The target is a DUF7739 domain-containing protein from Streptomyces.

Target sequence: MGYRISHNGTESTLSYLQIEQLGVEVKRAASTFGWMTLRPLFAPSRDGYMEIDAAQAAKHGKALLKVAGKLPDGWDRIARRIGESAERAARANEPWVWS

Starting minibinder sequence: MSKEEALERSKDGFLEFVKFLAEEFGVPLPSEEELRRLMAIFKEALFEVYDESPLPPGASADEENDWLKDLGVATMEIFGRDLRAFARAKKAAQ

This is the structural model for those sequences.
Amino acid sequence: MGYRISHNGTESTLSYLQIEQLGVEVKRAASTFGWMTLRPLFAPSRDGYMEIDAAQAAKHGKALLKVAGKLPDGWDRIARRIGESAERAARANEPWVWS
Amino acid sequence: MSKEEALERSKDGFLEFVKFLAEEFGVPLPSEEELRRLMAIFKEALFEVYDESPLPPGASADEENDWLKDLGVATMEIFGRDLRAFARAKKAAQ
Repeated sequence: MGYRISHNGTESTLSYLQIEQLGVEVKRAASTFGWMTLRPLFAPSRDGYMEIDAAQAAKHGKALLKVAGKLPDGWDRIARRIGESAERAARANEPWVWS
Repeated sequence: MSKEEALERSKDGFLEFVKFLAEEFGVPLPSEEELRRLMAIFKEALFEVYDESPLPPGASADEENDWLKDLGVATMEIFGRDLRAFARAKKAAQ
């Protein structure tokens, strides 16, 4: 079971375990401010639908791309993919969806 | 970790937050004097959170880092109210 992270029908999927572990790696590697910005994506009670407006998606995407370079191999690629998805939603001024 | 060390390790996050909100509101970065006042407010918030949720004895390096991130988020939620008020005032003066 996992999350579908999408914008305008274009989607990526991650298992709950992948999202949980990504959150651990991001918390370890991010600056304190970076973690404050990204923390809502990894909240413990998040197991349902989440719709993020374009302005907020821009903030999440920028923070993910910034932290990606600090992540262990594999997690860096995943963070970039998710961050680029958020940036696409932001540029299109459309919702970024986790479902 | 002492509260003074926690403050020192949180200064980069403080500066990132200040820069982020200045950009968001479209205002100049604070002057040196303004940054000193904001840092004093940030310090007061951080010490309050520190005193309420101290690091458990015997914490590993990973547990210490995790705790420091939690301390930072809580501090920035408190400090963010003052920082937004500062940014709004600067914006209104333009």

All structures and binding effects here are computational predictions, not experimental measurements.

## Mutant 1

E16T/V73W changes both of the binder's contact helices. Glu16, in helix 1, hydrogen-bonds to target Ser31 and rests on Phe33, while Val73, in helix 3, lies against target Met36 and Arg39. The mutant scores far below the starting design and has no reliable bound model. Threonine may be too short to replace glutamate, or tryptophan too bulky for its site.

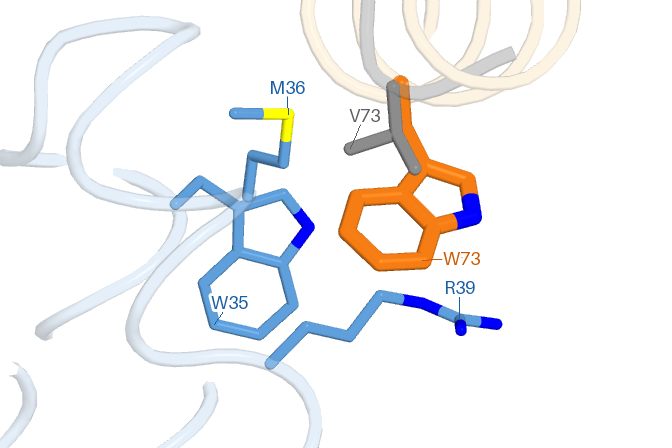
V73W beside target Trp35, Met36 and Arg39, with the old side chain gray, the new one orange and target residues blue. The close-ups each come from a single predicted structure, whose polar contacts are dashed; the discussion ignores those that don't recur across predictions.

## Mutant 2

E16V/E24A removes two helix 1 acids: Glu16, by target Ser31 and Phe33, and Glu24, which forms a salt bridge with target Lys59. The pair is predicted to diminish binding sharply. No dependable pose emerges, plausibly because neither replacement can supply those polar contacts.

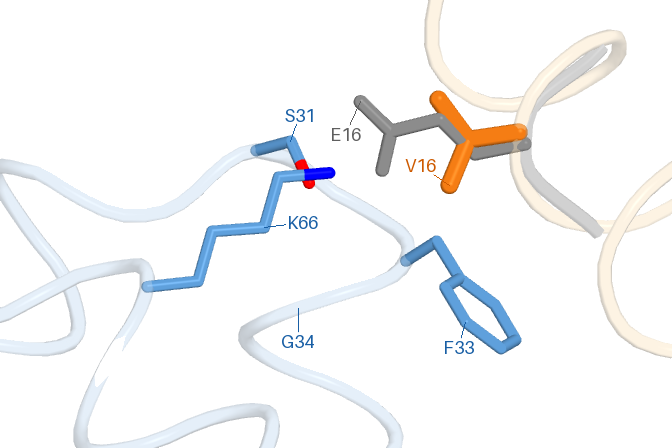
E16V, overlaid on the earlier design's pose, near target Ser31, Phe33, Gly34 and Lys66.

## Mutant 3

F20S/M76L alters Phe20 in helix 1, which touches target Phe33 and Lys59, and Met76 in helix 3, which contacts target Thr32, Phe33 and Met36. This mutant scores above the start and becomes the best design so far. Ser20 retains only the Phe33 contact, while Leu76 keeps all three partners. Leucine may fit this nonpolar patch with less flexibility than methionine, though either mutation could account for the gain.

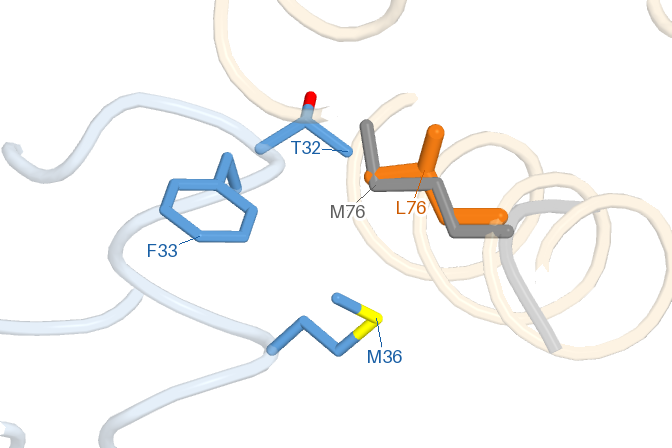
M76L with target Thr32, Phe33 and Met36.

## Mutant 4

F17W/D62E enlarges Phe17, a helix 1 residue against target Phe33 and Met36, and lengthens Asp62, a helix 3 residue with no lasting target contact. The combination is expected to hurt considerably. Trp17 keeps both partners and Glu62 pairs with target Arg28, but binder Lys69, Val73 and Leu76 lose contact with target Thr32, Trp35 and Phe33, respectively. The larger ring may be nudging helix 3 away.

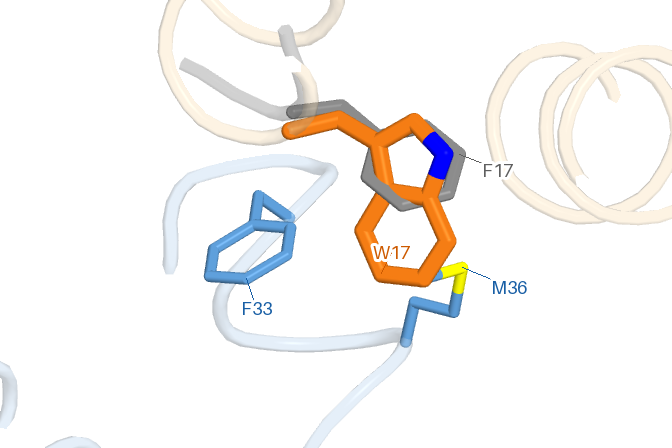
F17W against target Phe33 and Met36.

## Mutant 5

E16R/D62N reverses the charge of Glu16, which now pairs with target Lys66 as well as touching Ser31 and Phe33, and neutralizes the noncontacting Asp62. The result scores far below the best design so far. Its placement is uncertain, but repulsion between the new arginine and target Lys66 is a likely contributor.

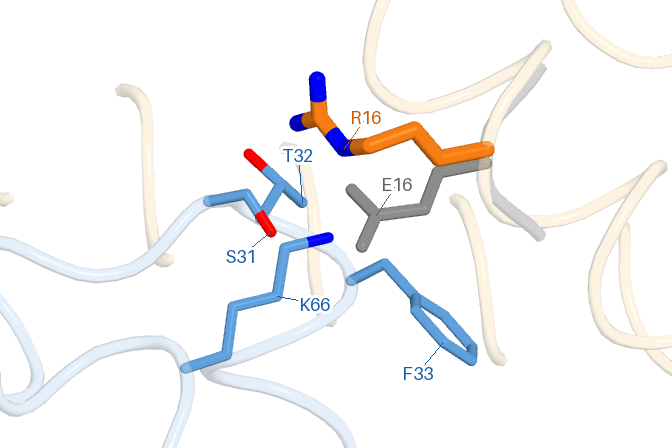
E16R, superimposed on the earlier design's pose, with target Ser31, Thr32, Phe33 and Lys66.

## Mutant 6

In helix 3, D66L/L76D replaces Asp66, salt-bridged to target Lys27, and Leu76, seated on target Thr32, Phe33 and Met36. Predicted binding is greatly diminished, and the complex cannot be modelled with confidence. Both substitutions look chemically mismatched: one removes a lysine's charge partner, and the other puts an acid on a nonpolar surface.

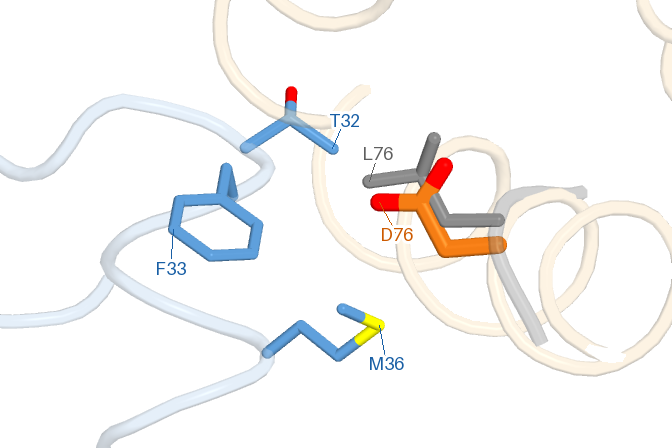
L76D, placed on the earlier design's pose, by target Thr32, Phe33 and Met36.

## Mutant 7

E16D/F17M shortens Glu16, the partner of target Ser31, Phe33 and Lys66, and removes the ring of Phe17, which meets target Phe33 and Met36. The mutant scores below the best design so far. Met17 preserves both contacts, but Asp16 touches only Phe33. The right charge is probably not enough without glutamate's reach, and losing the ring may add to the cost.

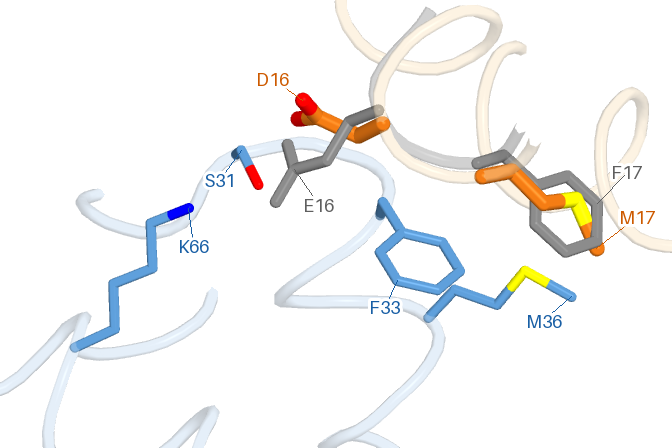
E16D/F17M among target Ser31, Phe33, Met36 and Lys66.

## Mutant 8

L21V/L76M trims Leu21, a helix 1 residue without steady target contact, and restores methionine where Leu76 meets target Thr32, Phe33 and Met36. These mutations are expected to hurt badly. Val21 remains off the interface and Met76 keeps the same partners, yet the salt bridges to target Lys59 and Lys27 disappear, as does binder Val73's contact with target Trp35. Altered packing may shift the helices, though the local contacts do not show why.

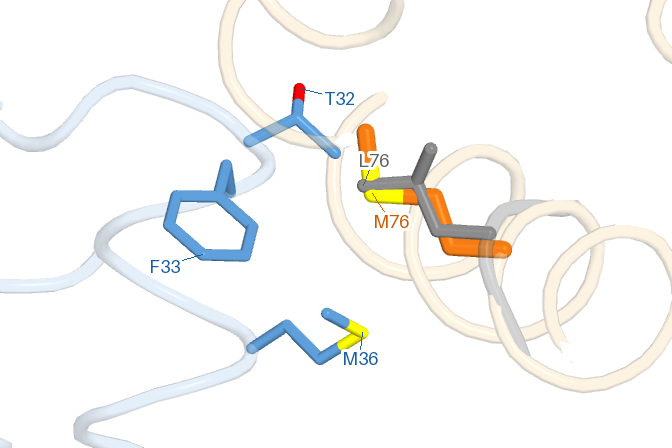
L76M beside target Thr32, Phe33 and Met36.

## Mutant 9

E24D/L76V shortens both Glu24, paired with target Lys59, and Leu76, on target Thr32, Phe33 and Met36. A large drop in binding is predicted. Asp24 holds its salt bridge, but Val76 reaches only Met36, suggesting that valine underfills the site. Binder Asn65 gains a hydrogen bond to the target's Arg28 backbone, while Asp66 loses target Lys27 and Val73 loses target Trp35.

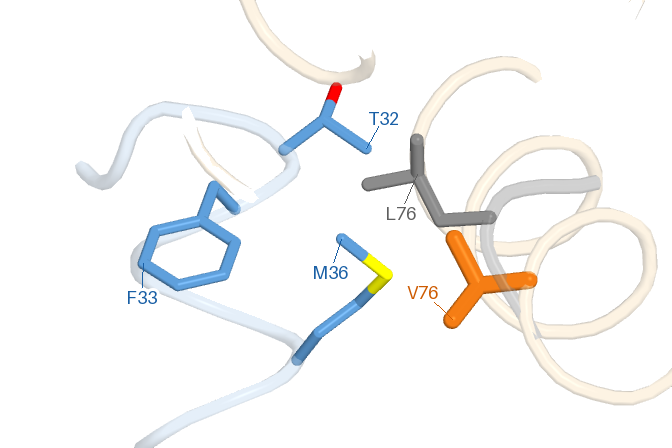
L76V with target Thr32, Phe33 and Met36.

## Mutant 10

V73K/L76M changes Val73, which touches target Trp35, Met36 and Arg39, along with Leu76 on the adjoining Thr32, Phe33 and Met36 patch. The mutant scores far lower and lacks a trustworthy pose. Lysine would bring a long, positive side chain close to target Arg39, and the methionine may contribute too.

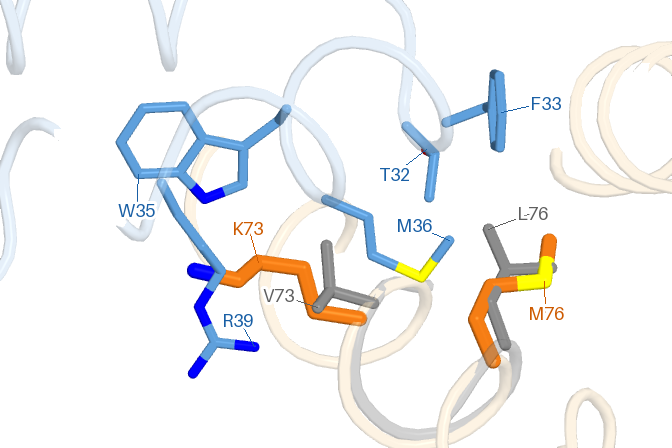
V73K/L76M, overlaid on the earlier design's pose, near target Thr32, Phe33, Trp35, Met36 and Arg39.

## Mutant 11

K69M/V73A alters two helix 3 residues. Lys69 hydrogen-bonds to the target backbone at Lys27 and Ala30 and lies along Lys27, Thr32 and Trp35, while Val73 touches target Trp35, Met36 and Arg39. The pair is predicted to boost binding, and both mutations are carried forward.

Met69 contacts target Lys27, Ala30, Ser31, Thr32 and Trp35, and Ala73 retains Met36 and Arg39. Binder Asp70 gains a hydrogen bond to target Trp35 and a salt bridge to Arg39, and Glu77 reaches target Met36, although Asp66 loses its bridge to target Lys27. Removing positive charge and bulk together may let helix 3 settle closer to this basic surface.

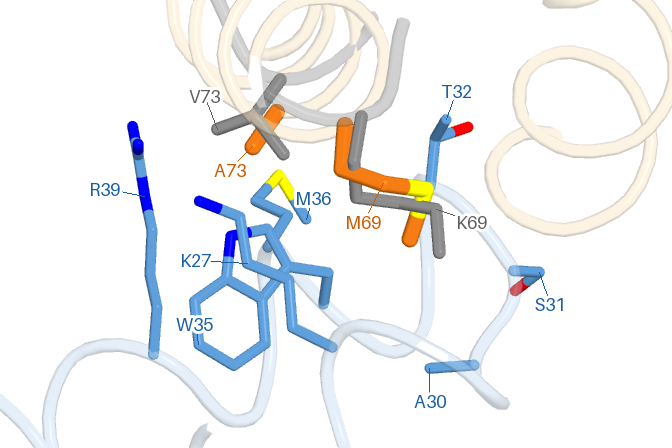
K69M/V73A with target Lys27, Ala30, Ser31, Thr32, Trp35, Met36 and Arg39.

## Mutant 12

A73G/L76F strips the methyl from Ala73, against target Met36 and Arg39, and enlarges Leu76, against target Thr32, Phe33 and Met36. This scores well below the best design so far. Gly73 makes no steady contact, whereas Phe76 keeps all three partners. Binder residues 62, 65 and 66 gain polar contacts with target Lys27 or Arg28, but Phe17, Met69 and Asp70 each lose a partner. The ring may tilt the binder, and glycine may loosen its helix.

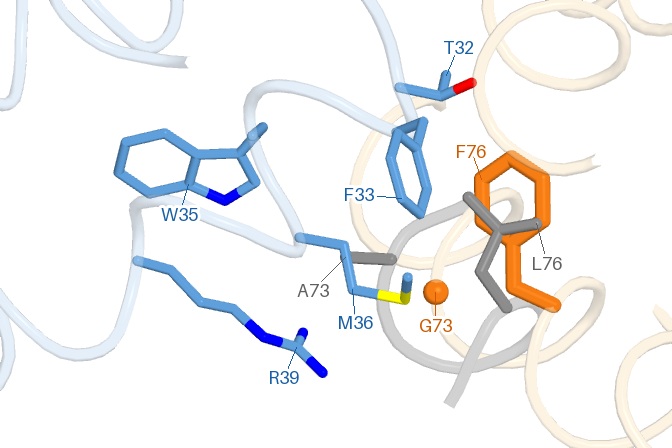
A73G/L76F near target Thr32, Phe33, Trp35, Met36 and Arg39.

## Mutant 13

E23D/E77K shortens helix 1's Glu23, salt-bridged to target Lys62, and reverses the charge of helix 3's Glu77, which touches target Met36 and pairs with Arg39. Binding is predicted to diminish severely, with no convincing bound arrangement. A lysine facing target Arg39 is the likelier cause, though the shorter acid could also matter.

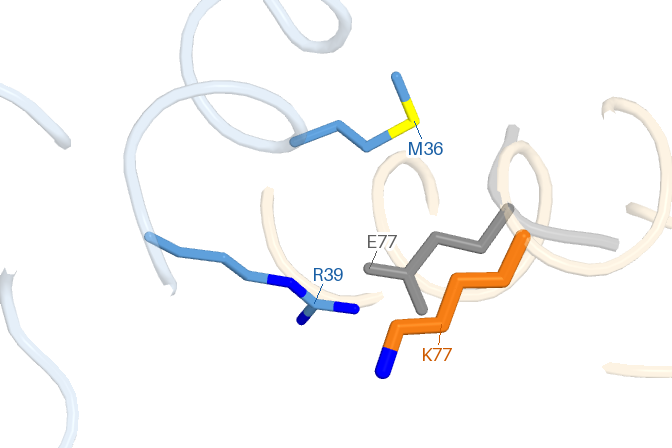
E77K, superimposed on the earlier design's pose, beside target Met36 and Arg39.

## Mutant 14

F17Y/A74D adds a hydroxyl to Phe17, on target Phe33 and Met36, and puts an acid at helix 3's Ala74, which only grazes target Arg39. The combination is expected to help and becomes the best design so far. Tyr17 keeps the same partners, while Asp74 forms a salt bridge with Arg39. That added charge pair is a plausible source of the gain, although the two effects are not separated.

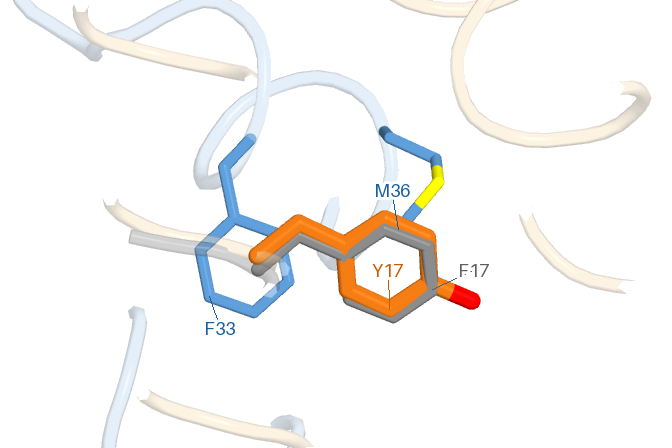
F17Y against target Phe33 and Met36.

## Mutant 15

L68Q/E77D changes Leu68, in helix 3 at the fringe of target Thr32, and Glu77, which meets target Met36 and Arg39. The mutant scores about level with the best design so far and is not adopted. Gln68 remains peripheral and Asp77 preserves both the packing and the salt bridge, so either acid appears to serve at 77.

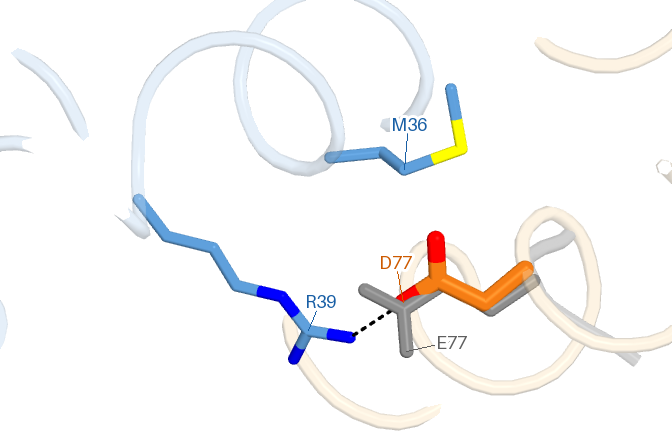
E77D with target Met36 and Arg39.

## Mutant 16

E16D/D74Y alters Glu16, in contact with target Ser31, Phe33 and Lys66, and Asp74, paired with target Arg39. The changes are expected to hurt substantially. Asp16 keeps Phe33 and Lys66 but misses the Ser31 hydrogen bond. Tyr74 only brushes Arg39, and binder Asp70 and Ala73 lose that arginine as well, suggesting that the bulky, neutral ring disrupts the cluster around it.

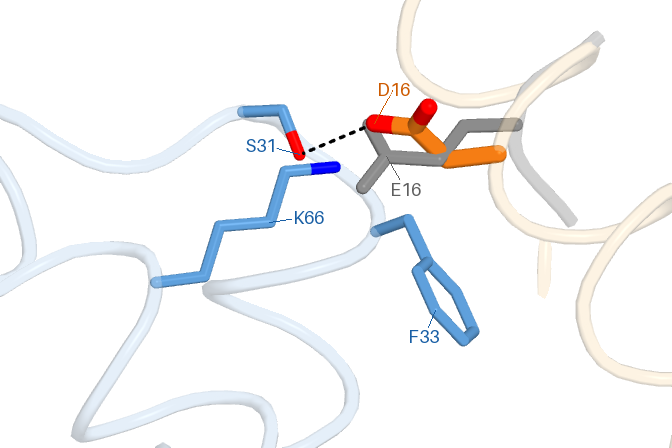
E16D near target Ser31, Phe33 and Lys66.

## Mutant 17

Y17F/L76M restores two starting residues, replacing Tyr17, on target Phe33 and Met36, and Leu76, now on target Thr32 and Phe33. The mutant scores far below the best design so far, and its pose is unreliable. Every return to methionine at 76 has accompanied a large loss, which hints that this site prefers leucine's branched shape.

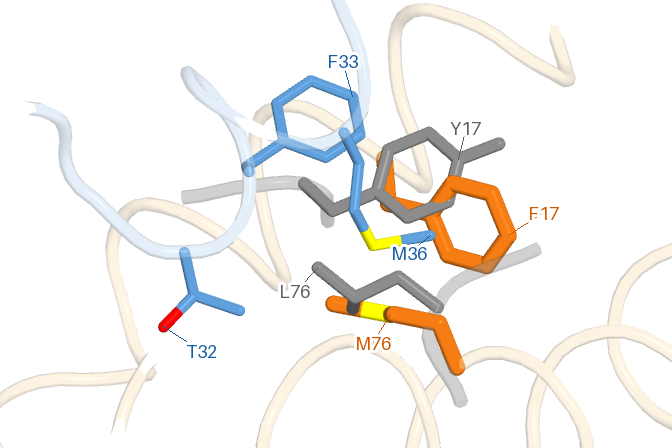
Y17F/L76M with target Thr32, Phe33 and Met36.

## Mutant 18

D66Q/A73G changes Asp66, which rests on target Lys27 and shares a backbone hydrogen bond with it, and Ala73, against target Met36 and Arg39. Predicted binding diminishes steeply, and no well-defined complex results. Glycine may cost both packing and helix stability, while glutamine removes negative charge near the lysine.

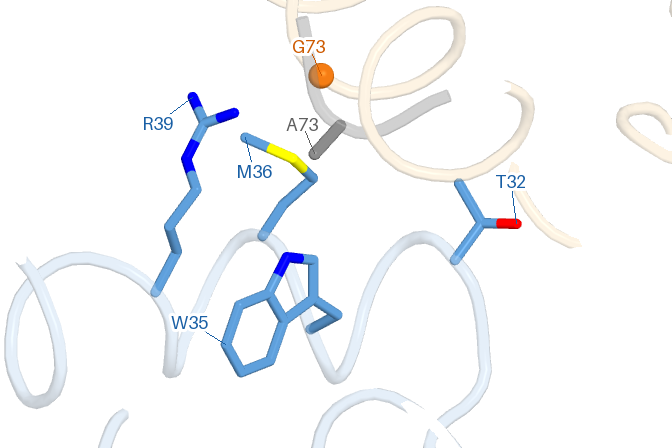
A73G beside target Thr32, Trp35, Met36 and Arg39.

## Mutant 19

Y17F/L68N removes the hydroxyl from Tyr17, on target Phe33 and Met36, and replaces Leu68, which skims target Thr32. Predicted binding is essentially unchanged, and the mutations are not kept. Phe17 holds both partners, while Asn68 makes no lasting contact. The hydroxyl therefore seems dispensable, pointing toward A74D for mutant 14's gain and L76M for mutant 17's loss.

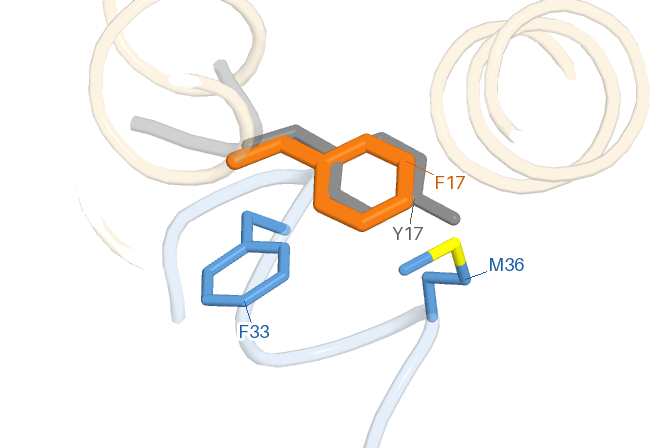
Y17F with target Phe33 and Met36.

## The best design

Mutant 14 is the best overall, carrying F17Y/F20S/K69M/V73A/A74D/M76L. It scores far above the start and has a confidently modelled interface.

Final sequence: MSKEEALERSKDGFLEYVKSLAEEFGVPLPSEEELRRLMAIFKEALFEVYDESPLPPGASADEENDWLMDLGADTLEIFGRDLRAFARAKKAAQ

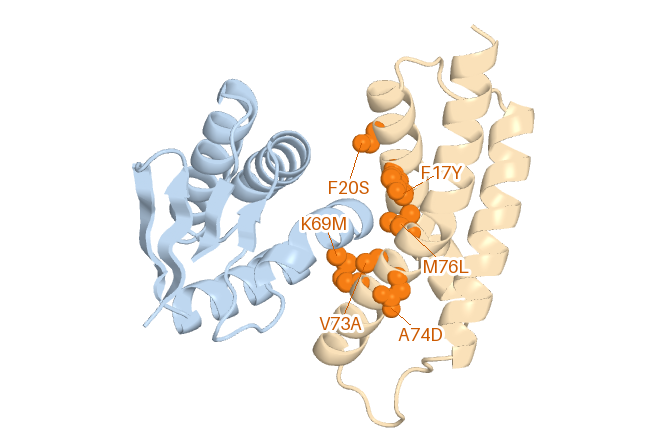
The final complex, with the target pale blue, the binder pale orange and side chains that differ from the start as orange spheres.

## What the target favors

The predictions favor a closely fitted nonpolar center over target Thr32, Phe33, Trp35 and Met36. On the binder, that means phenylalanine or tyrosine at 17, methionine at 69, alanine at 73 and leucine at 76, with a small serine accommodated at 20. Position 68 tolerates polar replacements.

Around that center, the target's positive charges favor binder acids. Glu16 reaches target Ser31 and Lys66, Glu23 pairs with target Lys62, and Glu24 with target Lys59. Binder Asp66 and Asp70 meet target Lys27, while Asp70, Asp74 and either acid at 77 surround target Arg39. Binder Arg84 remains near target Lys59, a possible repulsion that is untested.

The predictions argue against positive charge at 16, 73 or 77, a shorter side chain at 16, tryptophan at 17 or 73, glycine at 73, tyrosine at 74, and replacing leucine at 76. Because all mutations come in pairs, these preferences for single positions remain inferences.